Biochemist: The target is a DUF4873 domain-containing protein from Actinomycetes: MNSHSPHDDSDYIGSATVIIASNEVEVQVELRGFFQPIDGRFCWYGRVRQSDILDELLQGRRRSVVVRTRSGEAAGVIGDRDFWGRYRIQGRGRPPYPIPSSLEEVEATPG

The starting antibody Fv is: VH: QITLKESGPTLVKPTQTLTLTCTFSGFSLTTRDLGVSWIRQPPGKALEWLASILETGGKLYNPSLKSRLTVTKDTSKNQVVLTMTNMDPVDTATYYCARLIDNYFDYWGQGTLVTVSS VL: DIQMTQSPSSLSTSVGDRVTITCRASQDLYFALAWYQQKPGKAPKLLIYDMPVLHSGVASRFSGSGSGTDFTFTISSLQPEDVATYFCQQTKPAPLTFGQGTKLEIK

Co-folded model of the target and the binder:
């Protein structure tokens, strides 16, 4: 039985660590991204599965975070809960997951 | 091929209970992170969210109308049912069902106009 | 409850013109906003979700920008088929609320 999100084109689905100040929280995420037409930067976003630890840390507030996967980490912002208790999370620039080489070349040209 | 269709009475009298059925195809309420919602639009006015039911069976209601609303589902029939009690002429509106994802609505039914009049 | 206020309430412009509609929220949404198009006599159609993501099959002339409390919806070059009312919706917590709409017409 496929219980996957209706957003079948996610770029990354799996484990991550959400780091808020000195707290590290292990979570499950679904992330995707695109190049923003206005400034050409990569924007990534998605949802973090419900976590009682995140509920306690966030208390309904937006926070700056670092999201880490085995493929890298990226700065972002964690937002509000949805009807499923998931938190919105997003960032700009290189995402915390691997992206195709053509997309990576636009964002990741070392400089 | 995702479709939703509203069915039920188009004319009700004040104080009566409205029952509307949403029949959908192209998805199932067994898929994770999905729901079905009811939204209404009085003539010439803004959309108003009424209720949602999630694949988990979780239900959410607009607090201003909660005492009048009940939403249920029959997953095997791909149906969601809205009941709204004590109808009043101010409840005259087009009623839509829509697929709920991430707190927004990606597919909508065509809507059904319900007129509340003596 | 989060109140959504759109401006202008109506707009009349020419084919090929750039159209800009604004949506203001009474609370910080960050990026939790969607935009819908509703043609006369039809149901709303999702255009943009989780600002600024275009829904599948939506023309590239539509775009969204902004965050926080102030959001902008843009049609870069108005087409005849874009005659509709446009609504924003906050996707944050319940109750989910919509802007009152902006009716777009062609001169």
């Amino acid at each position: 039985m496929n219980s996957h999100s209706p957003h079948d084109d996610s770029d990354y689905i799996g484990s991550a660590t959400v780091i808020i100040a000195s707290n590290e929280v292990e979570v499950q995420v679904e992330l995707r991204g695109f190049f923003q037409p206005i400034d050409g930067r990569f924007c990534w976003y998605g949802r973090v599965r419900q976590s009682d630890i995140l509920d306690e840390l966030l208390q309904g507030r937006r926070r700056s975070v670092v999201v880490r996967t085995r493929s890298g980490e990226a700065a972002g912002v964690i937002g509000d809960r949805d009807f499923w208790g998931r938190y919105r999370i997003q960032g700009r620039g290189r995402p915390p997951y691997p992206i195709p080489s053509s997309l990576e070349e636009v964002e990741a040209t070392p400089g | 091929q995702i479709t939703l269709k509203e069915s039920g009475p188009t004319l009700v009298k004040p104080t009566q209970t409205l029952t509307l059925t949403c029949t959908f195809s192209g998805f199932s309420l067994t898929t994770r992170d999905l729901g079905v919602s009811w939204i209404r639009q009085p003539p010439g006015k803004a959309l108003e969210w009424l209720a949602s039911i999630l694949e988990t069976g979780g239900k959410l209601y607009n607090p201003s109308l909660k005492s009048r609303l009940t939403v249920t589902k029959d997953t095997s029939k791909n149906q969601v049912v809205l009941t709204m009690t004590n109808m009043d002429p101010v409840d005259t509106a087009t009623y839509y069902c829509a697929r709920l994802i991430d707190n927004y609505f990606d597919y909508w039914g065509q809507g059904t106009l319900v007129t509340v009049s003596s | 409850d989060i109140q959504m206020t759109q401006s202008p309430s109506s707009l009349s412009t020419s084919v090929g013109d750039r159209v800009t509609i604004t949506c203001r929220a009474s609370q910080d949404l960050y990026f939790a906003l969607a935009w819908y198009q509703q043609k006369p006599g039809k149901a709303p159609k999702l255009l943009i979700y989780d600002m600024p993501v275009l829904h599948s099959g939506v023309a590239s002339r539509f775009s969204g920008s902004g965050s926080g409390t102030d959001f902008t919806f843009t049609i870069s070059s108005l087409q005849p088929e874009d005659v509709a009312t446009y609504f924003c919706q906050q996707t944050k917590p319940a109750p989910l609320t919509f802007g009152q709409g902006t009716k777009l017409e062609i001169k």

How does it sit?

Structural biologist: Every structure and outcome here is computed, with no experiment behind it. Numbering is sequential along each chain; antibody residues carry VH or VL, and unprefixed residues are the target's. VH Leu54 and VH Leu100 enclose the loop residues Phe83 and Trp84, while VH aspartates pair with Arg47, Arg49 and Arg86. VL covers the strands bearing Phe34, Tyr45 and Arg88.

Biochemist: What does VL Tyr30→Gly + VL Pro52→Leu do?

Structural biologist: The tyrosine touches Arg62, Val77 and Gln90, and the proline Phe34. Predicted affinity increases, making this mutant the reference for comparison and further mutation. Glycine only grazes Gln90, while leucine stays against Phe34. Either shedding bulk or covering that ring better could be responsible.

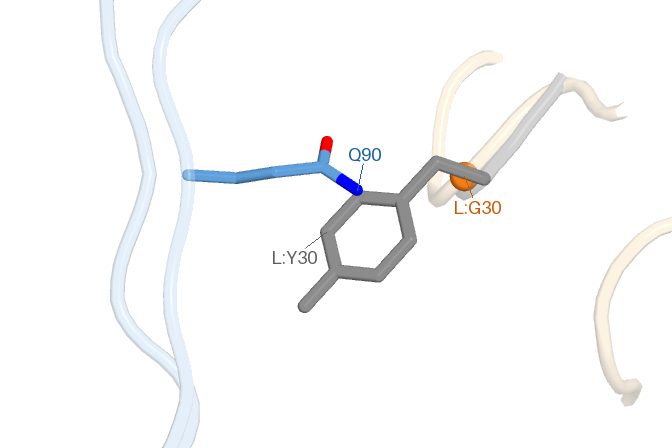
VL Tyr30→Gly near Gln90, with the old binder overlaid on the new pose, the old side chain gray, the new residue orange and the target blue. These views use one predicted model apiece and draw its polar contacts as dashes; some don't hold up in repeat predictions, and the text doesn't count them.

Biochemist: And VL Phe31→Met + VL Pro93→Leu?

Structural biologist: The phenylalanine meets Phe34, Cys43, Tyr45 and Gln90; the proline meets Asp80. The pair is predicted to be tolerated, leaving the reference unchanged. Methionine retains only Gln90 and leucine loses contact, but a salt bridge from VL Asp50 to Arg47 may compensate.

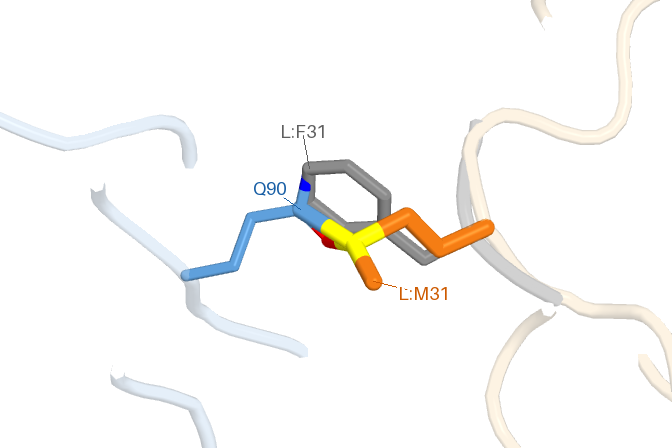
VL Phe31→Met near Gln90, with the old binder overlaid on the new pose.

Biochemist: What about VH Leu54→Asn + VL Tyr49→Pro?

Structural biologist: The leucine rests against Phe83 and Trp84, the tyrosine against Pro6 and His7. Predicted affinity holds steady, so the reference stays. Asparagine keeps both aromatic contacts and hydrogen-bonds to the Phe83 backbone, perhaps offsetting proline's lack of contact.

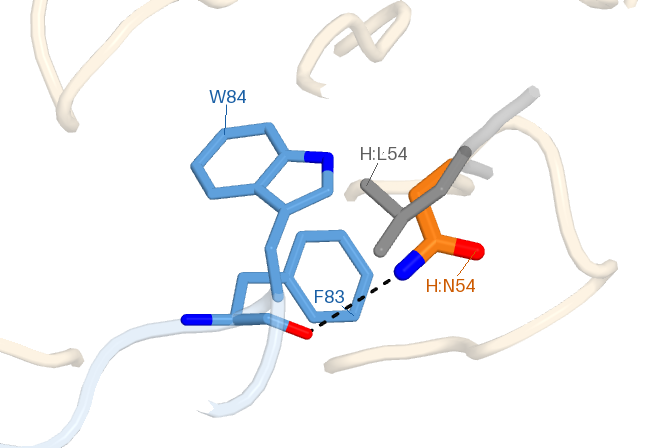
VH Leu54→Asn beside Phe83 and Trp84.

Biochemist: How does VH Asp102→Glu + VH Asn103→Arg fare?

Structural biologist: The aspartate bonds with His7 and Arg86; the asparagine touches Asp82 and Phe83. This is predicted to be severely damaging and is dropped. No reliable pose emerges, so crowding by the longer side chains is only a guess.

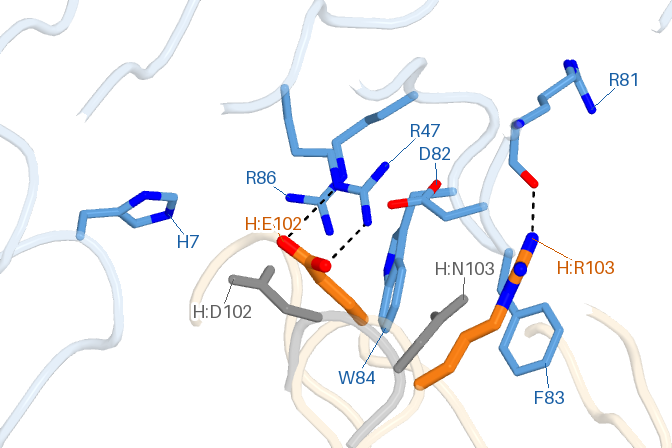
VH Asp102→Glu + VH Asn103→Arg with His7, Asp82, Phe83 and Arg86.

Biochemist: And VL Lys92→Glu?

Structural biologist: The lysine pairs with Asp80 but lies near the positive Arg62. The reversal is predicted to be advantageous and becomes the reference. Glutamate takes over the Arg88 salt bridge from VL Asp50, and VL Thr91 also hydrogen-bonds to Arg88. That apparently outweighs having Asp80 nearby and losing the bridge from VL Asp28 to Arg62.

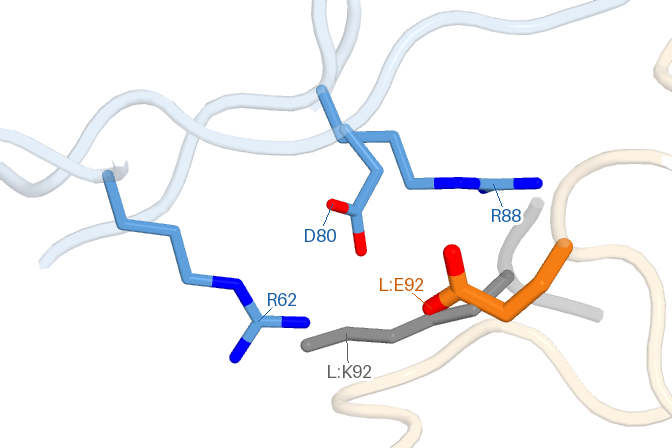
VL Lys92→Glu among Arg62, Asp80 and Arg88.

Biochemist: What happens with VH Arg32→Tyr + VL Gln27→Glu?

Structural biologist: The arginine leans on Arg49 despite their like charges, and the glutamine brushes Arg62. Predicted affinity decreases, so neither is kept. Both new residues lack steady contact, suggesting that the arginine's packing may be useful, though either mutation could be responsible.

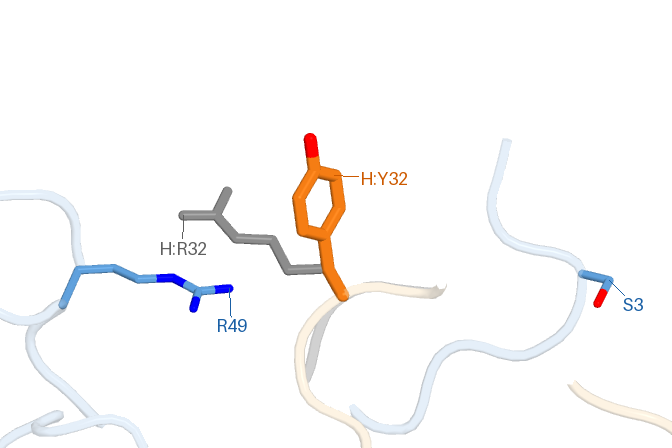
VH Arg32→Tyr with Ser3 and Arg49.

Biochemist: And VH Ile101→Val?

Structural biologist: The isoleucine touches Pro6 and His7. Valine is predicted to be tolerated, without replacing the reference. It reaches only Pro6, so the His7 contact probably contributes little.

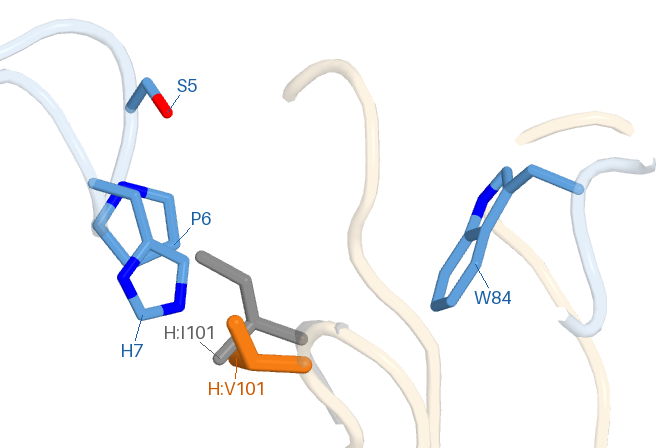
VH Ile101→Val near Pro6 and His7.

Biochemist: What about VH Ser52→Leu + VL Asp50→Leu?

Structural biologist: The serine adjoins Phe83, and the aspartate hydrogen-bonds to Tyr45. This mutant is predicted to be damaging and is set aside. Each leucine keeps the same neighbour, but the hydrogen bond goes, the pose shifts and VH Trp49 leaves Phe83. Extra bulk or lost polarity could explain it.

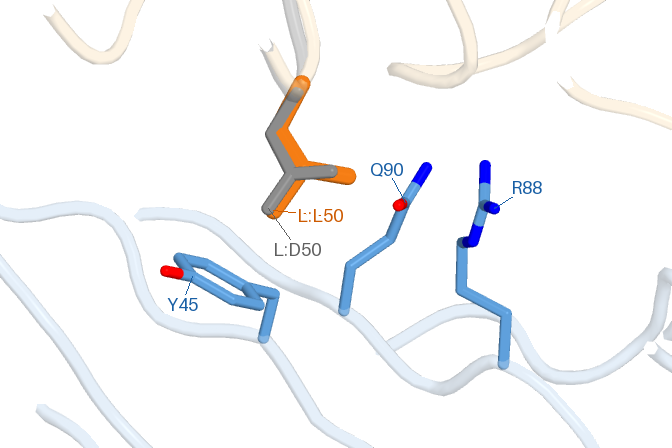
VL Asp50→Leu near Tyr45 and Arg88, with the old binder overlaid on the new pose.

Biochemist: And VH Leu54→Val + VH Asp102→Tyr?

Structural biologist: The leucine contacts Phe83 and Trp84, while the aspartate forms salt bridges with Arg47 and Arg86. Predicted affinity decreases sharply, and the reference stands. Valine loses Phe83, and tyrosine trades both bridges for contact with His7. Weakening the aromatic and polar patches together probably accounts for the drop.

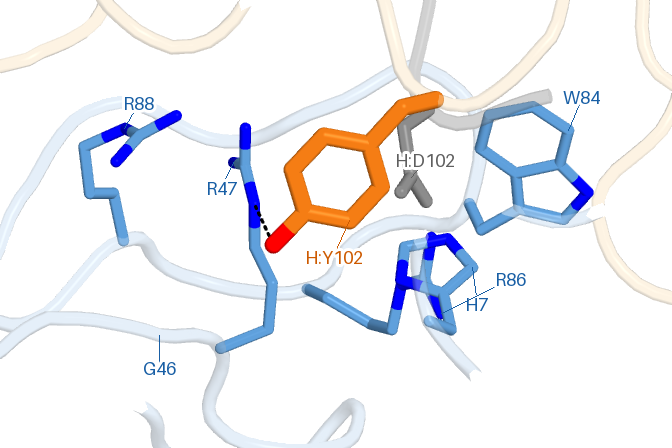
VH Asp102→Tyr with His7, Arg47 and Arg86.

Biochemist: What does VH Asp102→Asn do?

Structural biologist: Besides pairing with those arginines, the aspartate sits close to the negative Asp82. Predicted affinity increases, giving a new reference. Asparagine hydrogen-bonds to Arg86 and makes a backbone hydrogen bond with Arg47, while VL Tyr49 gains a bond to Asp9. A similarly sized neutral amide plausibly preserves the fit while removing repulsion.

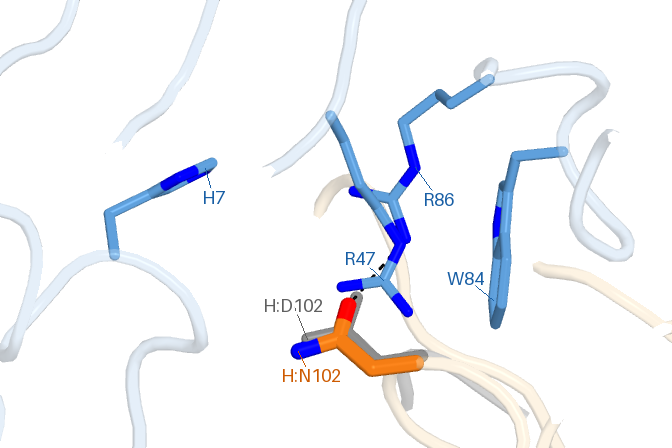
VH Asp102→Asn beside Arg47 and Arg86.

Biochemist: And VL Phe31→Tyr?

Structural biologist: Here the phenylalanine touches Tyr45 and Gln90. Predicted affinity barely moves, so phenylalanine stays. Tyrosine also reaches Phe34, but VL Thr91 loses its Arg88 hydrogen bond, possibly an even trade.

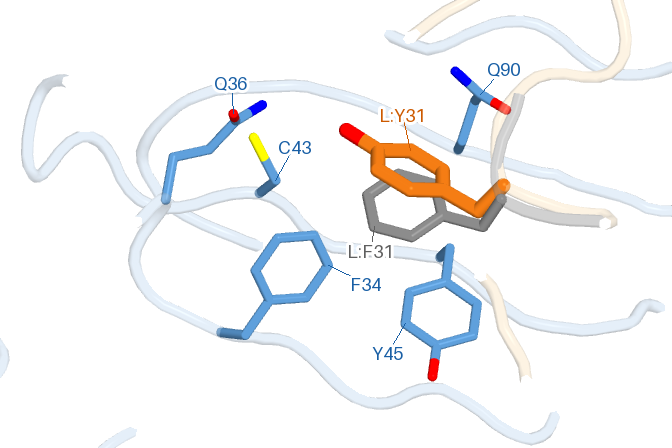
VL Phe31→Tyr among Phe34, Tyr45 and Gln90.

Biochemist: How about VH Asn103→Gln + VL Leu52→His?

Structural biologist: The asparagine touches Asp82 and Phe83, hydrogen-bonding to the latter's backbone; the leucine lies against Phe34. The pair is predicted to be advantageous and becomes the reference. Glutamine preserves those interactions, while histidine keeps Phe34 and replaces VL Asp50 as Tyr45's hydrogen-bond partner. A polar ring may suit these aromatics, although neither mutation is assessed alone.

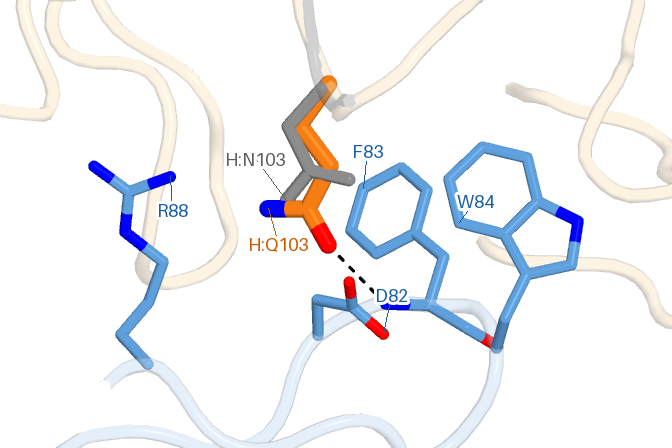
VH Asn103→Gln beside Asp82 and Phe83.

Biochemist: And VH Ile101→Thr?

Structural biologist: The isoleucine now only skims Pro6 and Trp84. Predicted affinity is essentially unchanged, and the reference remains. Threonine touches Pro6 and VH Asp33 gains a hydrogen bond to His7, contacts that seem peripheral.

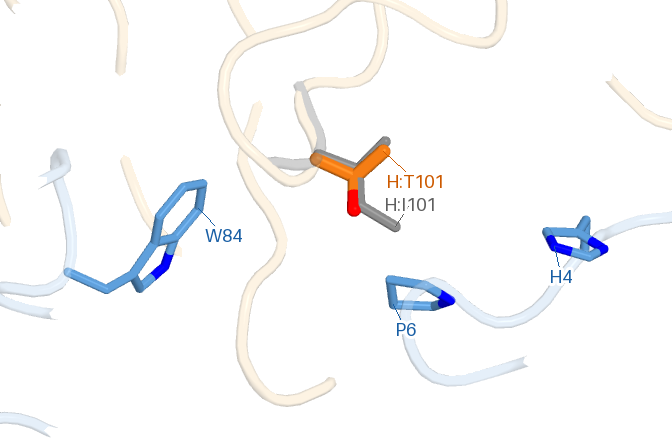
VH Ile101→Thr near Pro6 and Trp84.

Biochemist: What about VH Ile101→Thr + VL Leu33→Val?

Structural biologist: The isoleucine has those same glancing contacts, and the leucine has no steady ones. This is predicted to be tolerated but is not carried forward. Threonine brushes Pro6 and Trp84 and valine stays off the target, probably leaving the interface much the same.

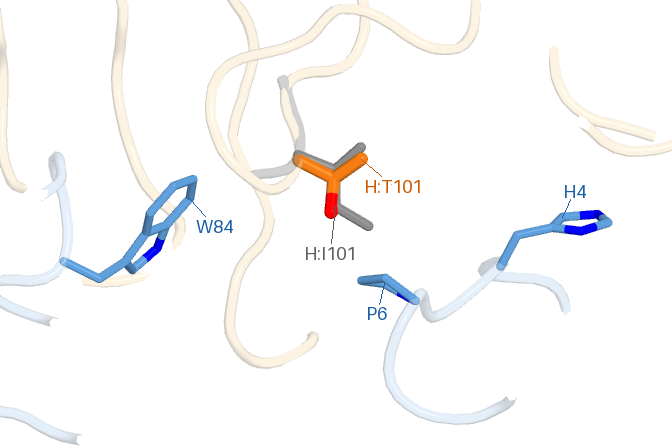
VH Ile101→Thr with His4, Pro6 and Trp84.

Biochemist: And VH Arg99→Thr + VH Asn102→Phe?

Structural biologist: The arginine has no lasting target contact; the asparagine bonds with Arg47 and Arg86. Predicted affinity decreases greatly, so both mutations are discarded. Threonine makes no contact, phenylalanine merely rests on Arg86, and VH Asp33 loses its Arg49 salt bridge. The ring probably suits this polar site poorly, though removing the arginine could also disturb the loop.

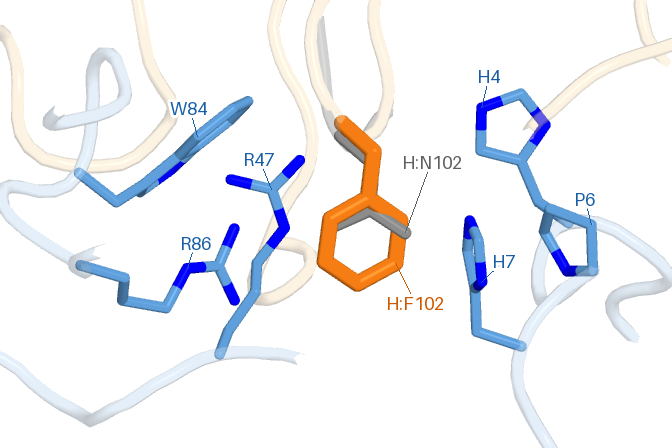
VH Asn102→Phe near Arg47 and Arg86.

Biochemist: What does VH Leu54→Asp + VH Gln103→Ser do?

Structural biologist: Both original residues hold Phe83, with leucine also touching Trp84 and glutamine Asp82. The mutant is predicted to be strongly damaging and is not kept. Aspartate retains only Trp84, serine scarcely reaches either ring, and VH Glu55 loses its Trp84 hydrogen bond. Releasing Phe83 at both positions is the likely cost.

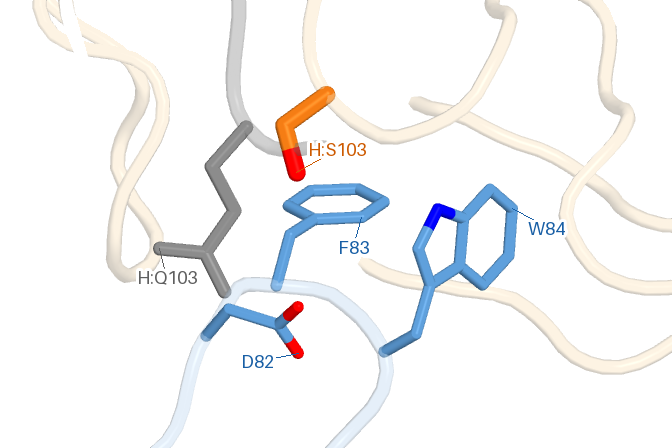
VH Gln103→Ser with Asp82, Phe83 and Trp84.

Biochemist: Which design comes out best overall?

Structural biologist: The one carrying VH Asp102→Asn + VH Asn103→Gln + VL Tyr30→Gly + VL Pro52→His + VL Lys92→Glu. Its interface is confidently modelled and predicted to be far better than the starting one. Its sequence is: VH: QITLKESGPTLVKPTQTLTLTCTFSGFSLTTRDLGVSWIRQPPGKALEWLASILETGGKLYNPSLKSRLTVTKDTSKNQVVLTMTNMDPVDTATYYCARLINQYFDYWGQGTLVTVSS VL: DIQMTQSPSSLSTSVGDRVTITCRASQDLGFALAWYQQKPGKAPKLLIYDMHVLHSGVASRFSGSGSGTDFTFTISSLQPEDVATYFCQQTEPAPLTFGQGTKLEIK

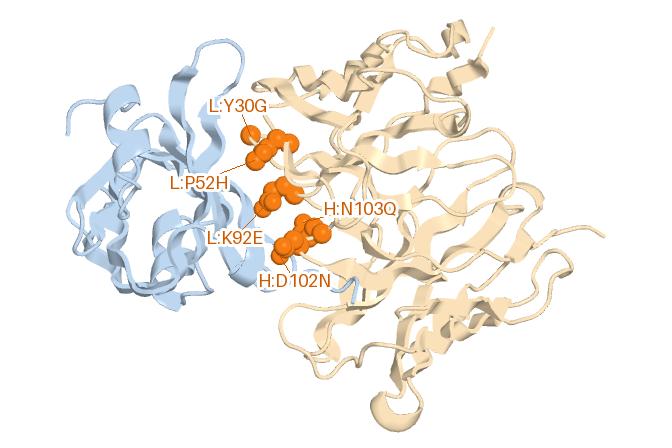
The final complex, with the target pale blue, the binder pale orange and side chains differing from the start as orange spheres.

Biochemist: So what does this target want from a binder?

Structural biologist: The predictions favor a largely hydrophobic cradle for Phe83 and Trp84, formed by VH Trp49, VH Leu54, VH Leu60, VH Leu100 and VL Leu96, with an amide at VH 103 reaching the Phe83 backbone. For the arginines, they favor acids at VH 33 and VL 92, but a compact neutral amide at VH 102, near Asp82. Against Phe34 and Tyr45, the best design places VL Phe31 and VL His52, while VH 101 accepts smaller residues.

They disfavor aromatics at VH 102, lengthening VH 102 and 103 together, shortening VH 103 while making VH 54 acidic, and leucines at both VH 52 and VL 50. Those warnings all come from paired mutations, so each residue's share remains uncertain.